# Replacement notebook: an antibody Fv against an eL8/eL30/eS12/Gadd45 domain protein

The target is a ribosomal protein eL8/eL30/eS12/Gadd45 domain-containing protein from Oscillospiraceae.

Target sequence: MRFMMRWKRLCRSLPVSRRDQIMPDAAENRLTASLTMCRKAGKLLLGFDAVKDAVGQGNVKCILLASDVSPKTEKEIRFYAEQVPVRKLPLSMDTLKQFFRKRTAVFGICEDGFAAKLLTLVPESTE

Starting antibody, heavy and light variable domains, each numbered sequentially as shown: VH: EVQLVESGGGLVQPGKSLKLSCEASGFDFDEVRMHWVRQAPGRGLESVAYINQKGDSKKYADAVKGRFTVSRDNAKNLLFLQMNILKSEDTAMYYCARRRNELFYWGQGTMVTVSS VL: DIQMTQSPSSLPASLGDRVTINCQASQDISYNLNWYQQKPGKAPKLLIYYSFLLVDGVPSRFSGSGSGRDSSFTISSLESEDIGSYYCQQTKTKLATFGPGTKLEIK

Predicted complex (target, then binder):
Amino acid sequence: MRFMMRWKRLCRSLPVSRRDQIMPDAAENRLTASLTMCRKAGKLLLGFDAVKDAVGQGNVKCILLASDVSPKTEKEIRFYAEQVPVRKLPLSMDTLKQFFRKRTAVFGICEDGFAAKLLTLVPESTE
Amino acid sequence: EVQLVESGGGLVQPGKSLKLSCEASGFDFDEVRMHWVRQAPGRGLESVAYINQKGDSKKYADAVKGRFTVSRDNAKNLLFLQMNILKSEDTAMYYCARRRNELFYWGQGTMVTVSS
Amino acid sequence: DIQMTQSPSSLPASLGDRVTINCQASQDISYNLNWYQQKPGKAPKLLIYYSFLLVDGVPSRFSGSGSGRDSSFTISSLESEDIGSYYCQQTKTKLATFGPGTKLEIK
């Protein structure tokens, strides 16, 4: 998918370093496209229980949380994710439901290549 | 502000015991995994012990297995390292570290010297 | 547990040099590897996590790469403040063991 064609017209007069700051939709599009491709490859788990079980089996490479995950759900999933990176997405459950047809705050990535790309797109938060 | 403060180090004779403490503040202690890491003078970093959030999962380096015990008191925000049958090769600066995701935060350390 | 090695053990270099430090694991650790800088008398400072991700505020001259058993750490142009010891750490296992370290010195 060519994320930059429409944005290049809008951002032509701006420094390259500022494009992500001005175009939040472009960053969200790269993120949702990567998640969609991950699901099509059969490597995306949706839901707390599916992710928890897969972490216990050693099959999860990283965990992604919706921006509006409850503190209780976040605490519980982080407890189970002993050696598995966890990241909060800048996308709500309602936004993510539009792509996956299931309202959930917890996603598991089961393949190293997808995990590496997604972790690049969602850097570690200090909060 | 996040802080980890180690204490309990000192000079001790071989074969004796020493208990280190690490006091945590500025975060939810019961939500993080904790580690002990040591560094002998002029040497590299060596993982010593691991303990999970609840304290029911622990791991030790081979060099200390059977002699050292890690524990935690979540009500008091304390991490402990009980060191028994100390040897001269246990001489090191001992750091406690918390792990949140893949990020480690370190204390300033407490020095343990095992010498006759 | 997983044994880690590093090479070289000591690395004299000149300002502006490209510096590379290698780390090897006894088994596959995927991307589960951190890089630390340690100044004399200080606790270690995390520079890179997950093999290639920079901690916020770490200069872009630092980078990491590799997966599986072999990883590397690079300083693209050495600065005087980069003197110190560098350690890799595998994060695949609970114990999260370290490599033996590389002492980086300015010639």

Structures and outcomes alike are computed from modelled complexes of target and binder; none is a laboratory measurement.

## Heavy Arg33Phe / light Tyr50Ile

This candidate, heavy Arg33Phe / light Tyr50Ile, is predicted to bind far worse than the starting design, which remains the template. In the template, heavy Arg33 hydrogen-bonds to the backbone of target Phe79 and rests against target Glu82, while light Tyr50 covers target Pro85, Ala116 and Leu119. The candidate's own placement is too uncertain to read new contacts from. Losing a charged group and an aromatic ring together may explain the drop, but the pair does not show which matters more.

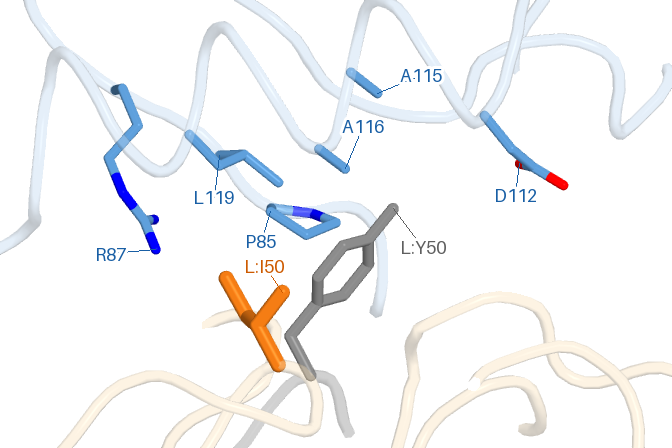
Light Tyr50Ile, with the old side chain in gray, the new one in orange and target residues Pro85, Asp112, Ala116 and Leu119 among those in blue. Each close-up shows one of several predicted models, with close polar atoms joined by dashes; the text counts only contacts that most of the models share.

## Heavy Asn101Ser / light Lys94Arg

With heavy Asn101Ser / light Lys94Arg, the candidate scores above the template and becomes the new one. Heavy Asn101 had bonded to the backbone of target Val86 and to target Glu124; heavy Ser101 instead hydrogen-bonds to the backbone of target Val84. Light Arg94 keeps the salt bridge to target Glu82 that light Lys94 made, as expected when one positive side chain follows another. Heavy Glu102 also gains contact with target Pro85. The smaller serine may suit this strand edge, though the two replacements are not separated.

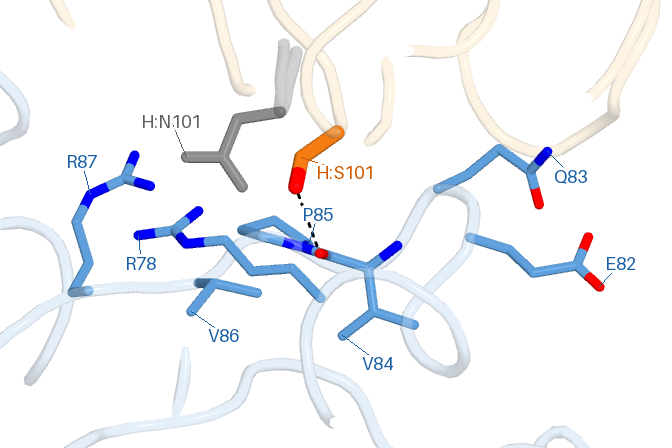
Heavy Asn101Ser, shown with target residues including Glu82, Val84, Pro85 and Val86.

## Light Tyr49Phe / light Thr91Leu

Light Tyr49Phe / light Thr91Leu is predicted to diminish binding sharply, so the template stands. Light Tyr49 hydrogen-bonds to the backbone of target Glu124 and lies against that residue. Light Phe49 does neither, and only grazes target Arg87. Light position 91 has slight contact with target Gln83 before and after. Phenylalanine lacks tyrosine's hydroxyl, so the lost hydrogen bond is a plausible cause, although light Thr91Leu cannot be cleared. New hydrogen bonds from heavy Ser101 to the backbone of target Val86 and from light Tyr50 to target Asp112 do not make up the difference.

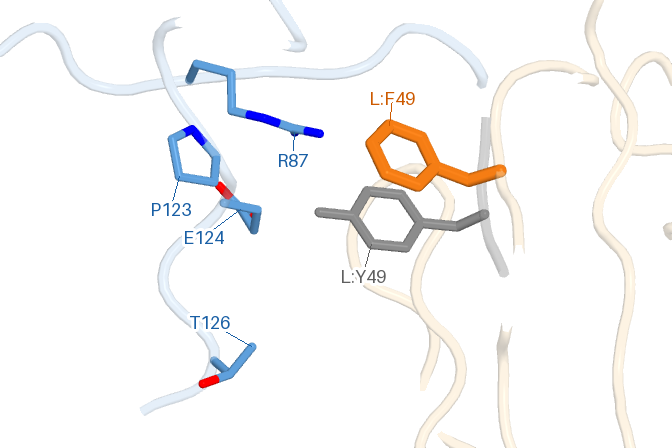
Light Tyr49Phe, shown with target Arg87, Pro123, Glu124 and Thr126.

## Heavy Arg33Pro / light Phe52Glu

The candidate with heavy Arg33Pro / light Phe52Glu is inferior by the score, and by a wide margin; the template does not change. Neither new side chain holds a lasting contact with the target. Heavy Arg33 had reached target Phe79 and Glu82, and light Phe52 had sat against target Ala116. A new salt bridge between heavy Arg98 and target Glu127 does not rescue the candidate. Putting a charged glutamate where an aromatic ring met a nonpolar alanine is a likely handicap, but this pair alone cannot assign the loss.

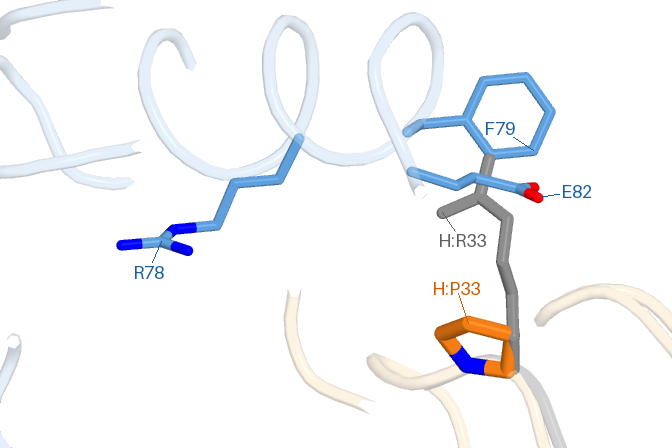
Heavy Arg33Pro, shown with target Arg78, Phe79 and Glu82.

## Heavy Gln53Arg

For heavy Gln53Arg, predicted affinity decreases greatly, and the template is kept. Heavy Gln53 is neutral and lies against target Phe79 in the template. The modelled position of the arginine version is not reliable enough to describe its contacts. Target Arg78 is close by, so added positive charge may be unwelcome here; that is an inference from charge alone.

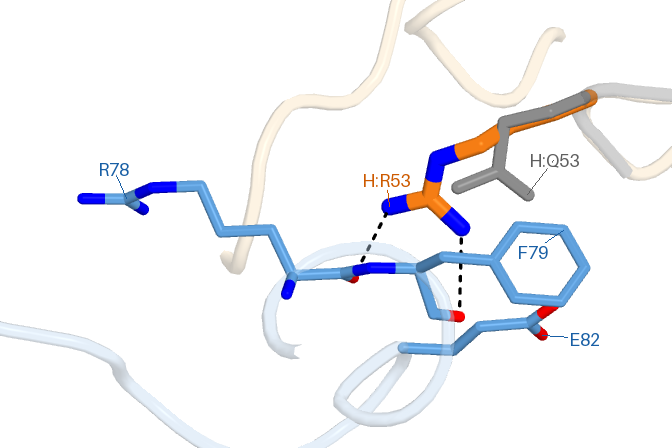
Heavy Gln53Arg, shown with target Arg78, Phe79 and Glu82.

## Light Phe52Leu / light Thr93Leu

Light Phe52Leu / light Thr93Leu scores below the template, which therefore stays in place. Light Phe52 touches target Ala116, whereas light Leu52 finds no stable partner. Light position 93 has only marginal contact with target Gln83 in either form. Light Leu53 picks up target Thr120, without a net gain. Leucine is nonpolar too, but it is smaller and has no ring, which may leave target Ala116 less well covered. The contribution of light Thr93Leu remains open.

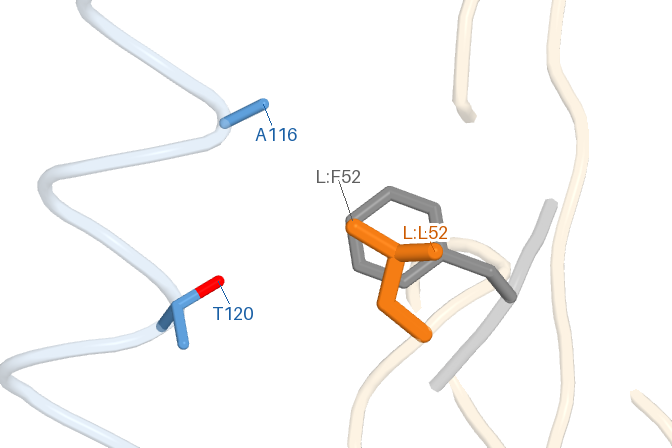
Light Phe52Leu, shown with target Ala116 and Thr120.

## Light Tyr31Lys

Here the replacement is light Tyr31Lys, and the candidate is predicted to bind worse; the template is retained. Light Tyr31 lies against both target Asp112 and target Ala116. Light Lys31 keeps only the alanine contact, and no salt bridge to target Asp112 appears despite the opposite charges. Heavy Ser101 gains a hydrogen bond to the backbone of target Val86, and light Leu53 gains contact with target Thr120. The aromatic surface of tyrosine seems to be worth more here than a positive charge.

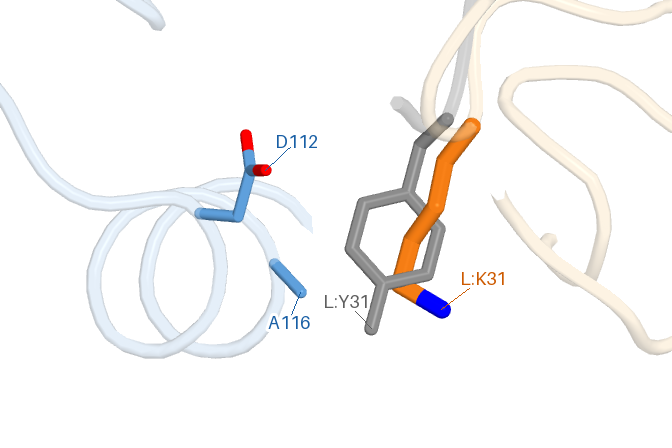
Light Tyr31Lys, shown with target Asp112 and Ala116.

## Light Tyr50Trp

Light Tyr50Trp is predicted to diminish binding, and the template carries on unchanged. The new side chain itself loses nothing: light Trp50 still covers target Pro85, Ala116 and Leu119, and adds target Ala115. The losses fall on its neighbors, as light Tyr31 leaves target Ala116 and light Tyr49 leaves target Glu124. Tryptophan's extra bulk may disturb the surrounding tyrosines.

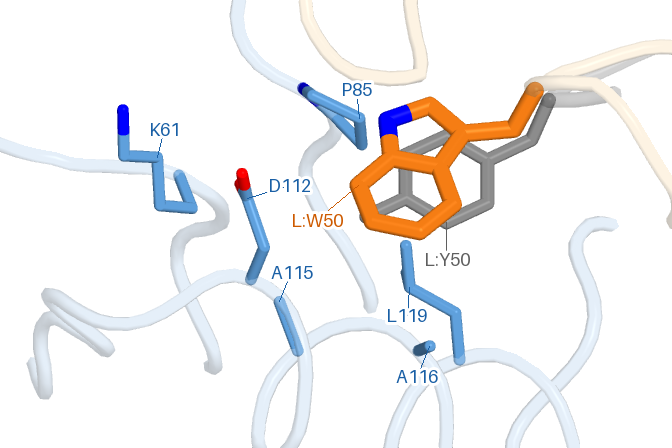
Light Tyr50Trp, shown with target residues including Pro85, Ala115, Ala116 and Leu119.

## Light Ser30Glu

The candidate carrying light Ser30Glu is far inferior by the score, so the template remains. Light Ser30 makes a hydrogen bond to target Asp112. With glutamate, the model gives no dependable arrangement at this position. Glutamate and aspartate are both negatively charged, and repulsion between them is a reasonable explanation.

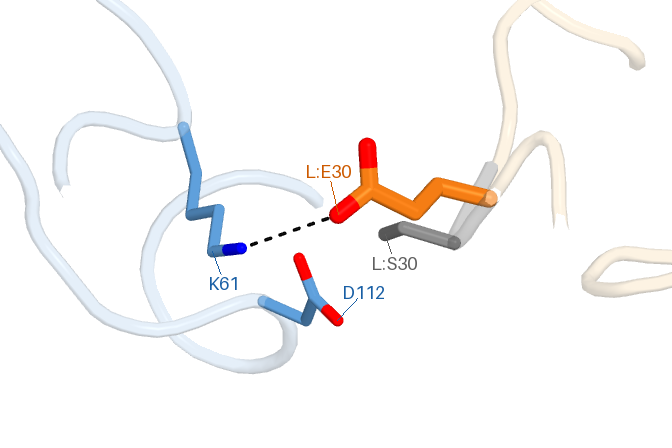
Light Ser30Glu, shown with target Lys61 and Asp112.

## Heavy Arg33His / light Tyr50Val

Heavy Arg33His / light Tyr50Val scores far below the template, which is not replaced. The template's heavy Arg33 contacts target Phe79 and Glu82, and its light Tyr50 spans target Pro85, Ala116 and Leu119. Neither new side chain can be placed with confidence. Valine is much smaller than tyrosine and has no ring, so poorer cover of that nonpolar patch may contribute; the share owed to histidine is unknown.

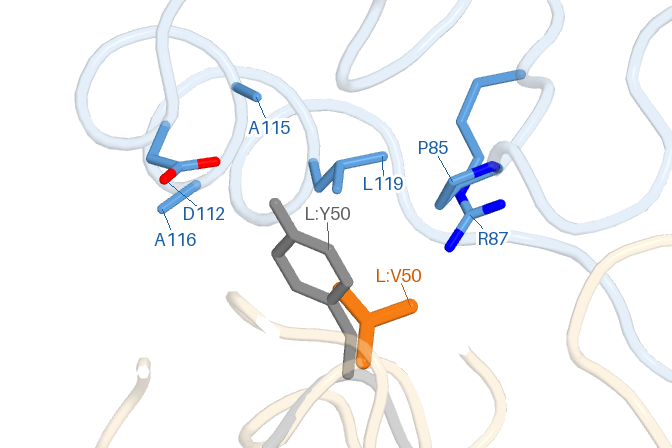
Light Tyr50Val, shown with target residues including Pro85, Asp112, Ala116 and Leu119.

## Light Tyr31Asp

With light Tyr31Asp, the predicted affinity decreases by a large amount, and the template holds. Light Tyr31 had been in contact with target Asp112 and Ala116; where light Asp31 would sit is unclear from the model. The replacement removes an aromatic ring and sets a negative charge near the target's own aspartate, either of which could hurt.

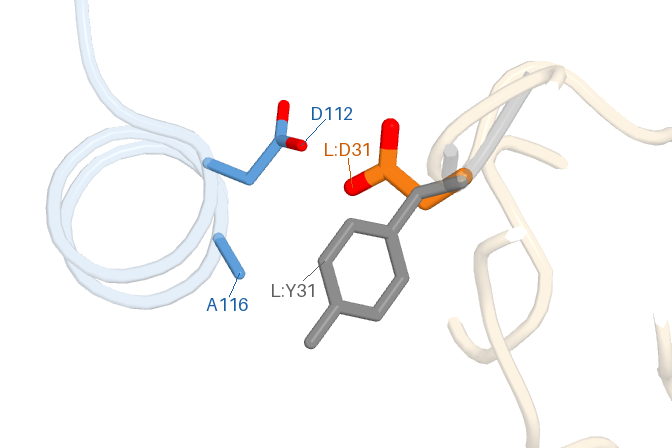
Light Tyr31Asp, laid onto the earlier design's pose, with target Asp112 and Ala116.

## Heavy Arg33Pro

Heavy Arg33Pro, made alone this time, is predicted to boost binding, and the candidate becomes the template. The arginine's hydrogen bond to the backbone of target Phe79 is gone, and heavy Pro33 makes only faint contact with target Glu82. Nearby, heavy Gln53 now lies against target Glu82, and heavy Ser101 hydrogen-bonds to target Arg78. These new contacts may repay the loss. Because the same proline failed beside light Phe52Glu in the same template, the glutamate is the likelier source of that earlier failure.

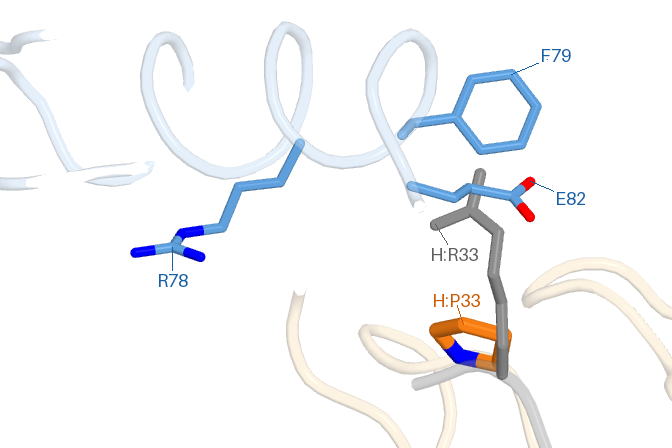
Heavy Arg33Pro as a single replacement, shown with target Arg78, Phe79 and Glu82.

## Light Arg94Gly

Light Arg94Gly is predicted to bind much worse, leaving the template as it was. Light Arg94 now rests against target Gln83, a contact that glycine, having no side chain, all but gives up. Heavy Gln53 also loses its hold on target Glu82. The missing bulk and positive charge beside an acidic residue probably both count.

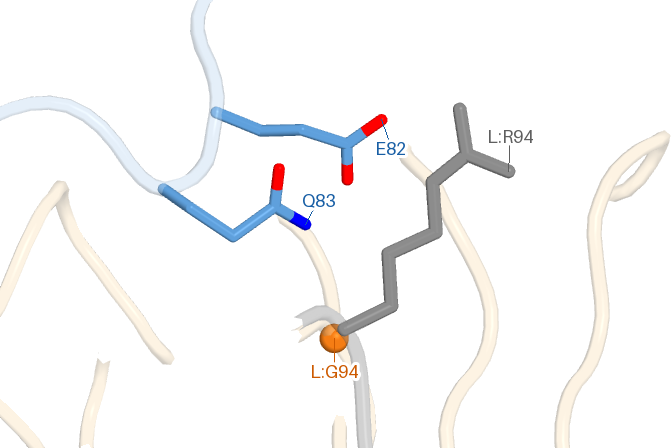
Light Arg94Gly, shown with target Glu82 and Gln83.

## Heavy Arg99Asn

For heavy Arg99Asn, the candidate scores far below the template, which is kept. Heavy Arg99 lies along target Gln83, while heavy Asn99 scarcely meets it. The effects spread: heavy Tyr50 loses its hydrogen bond to target Glu82, heavy Gln53 loses contact with the same residue, and heavy Arg100 loses its salt bridge to target Glu74. Heavy Gln53 gains only a hydrogen bond to the backbone of target Arg78. The shorter, uncharged asparagine seems unable to support this region.

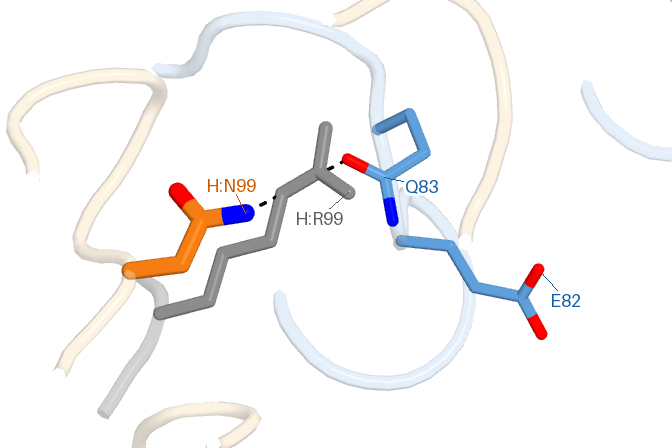
Heavy Arg99Asn, shown with target Glu82 and Gln83.

## Heavy Arg100Trp

Heavy Arg100Trp is predicted to diminish binding severely, and the template stays. Heavy Arg100 forms a salt bridge with target Glu74 and lies against target Arg78, despite the like charges. No trustworthy contacts can be read for the tryptophan. Being uncharged, it cannot replace the salt bridge, which is the simplest explanation.

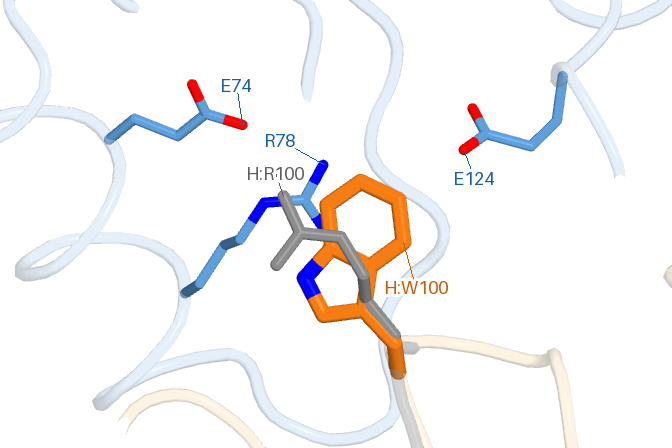
Heavy Arg100Trp, laid onto the earlier design's pose, with target Glu74, Arg78 and Glu124.

## Light Tyr31Gly / light Leu53Phe

Light Tyr31Gly / light Leu53Phe is far inferior by the score, so the template is unchanged. Light Tyr31 meets target Asp112 and Ala116, and light Leu53 meets target Leu119; the model settles on no clear position for either replacement. Glycine removes the whole tyrosine side chain, a probable cost, but the effect of the larger phenylalanine cannot be separated from it.

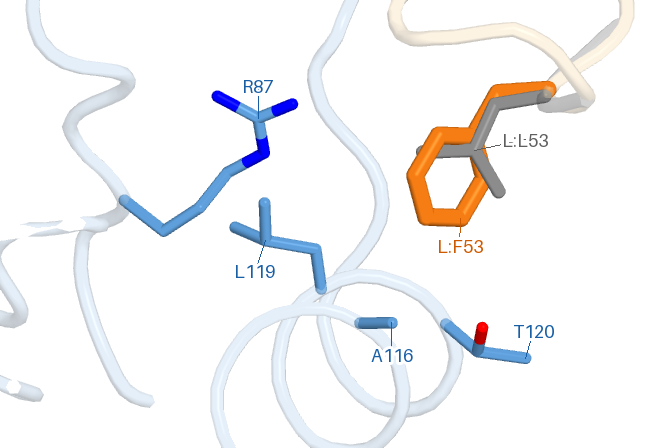
Light Leu53Phe, laid onto the earlier design's pose, with target Arg87, Ala116, Leu119 and Thr120.

## The final design

The best design carries heavy Arg33Pro, heavy Asn101Ser and light Lys94Arg, and is predicted to bind far better than the starting antibody.

Final antibody, heavy and light variable domains: VH: EVQLVESGGGLVQPGKSLKLSCEASGFDFDEVPMHWVRQAPGRGLESVAYINQKGDSKKYADAVKGRFTVSRDNAKNLLFLQMNILKSEDTAMYYCARRRSELFYWGQGTMVTVSS VL: DIQMTQSPSSLPASLGDRVTINCQASQDISYNLNWYQQKPGKAPKLLIYYSFLLVDGVPSRFSGSGSGRDSSFTISSLESEDIGSYYCQQTKTRLATFGPGTKLEIK

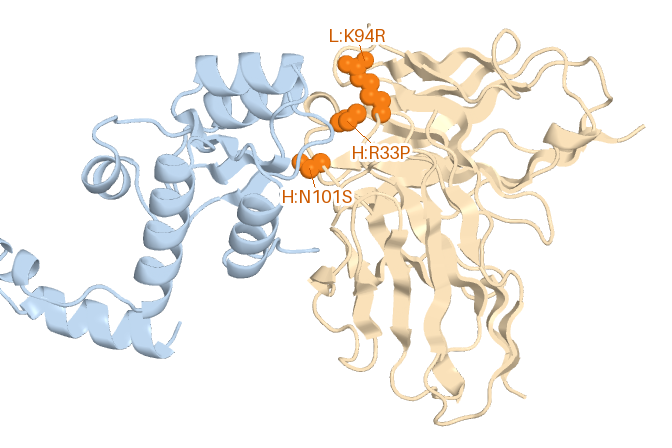
The whole final complex, with the target in pale blue, the binder in pale orange and the side chains that differ from the start as orange spheres.

## What this target wants from a binder

The predictions favor an aromatic light-chain surface over target Pro85, Ala116 and Leu119. Tyrosine is the best side chain tried at light 50: tryptophan scores worse, and isoleucine and valine appear only in failed pairs. Light 31 also favors tyrosine over lysine or aspartate. Light Phe52 and light Tyr49 look worth keeping, though their replacements were tried only in company. Near target Asp112, added negative charge is best avoided, and light Ser30 is better left small and neutral.

On the heavy chain, the predictions favor arginine at 99 and 100, facing target Gln83 and Glu74, and a neutral glutamine rather than arginine at 53. Light 94 wants a long, positive side chain near target Glu82 and Gln83, not glycine. Heavy 33 accepts proline, so a lost hydrogen bond is not always a predicted loss of affinity. Serine at heavy 101 belongs to the best design, but its benefit was never separated from that of light Arg94.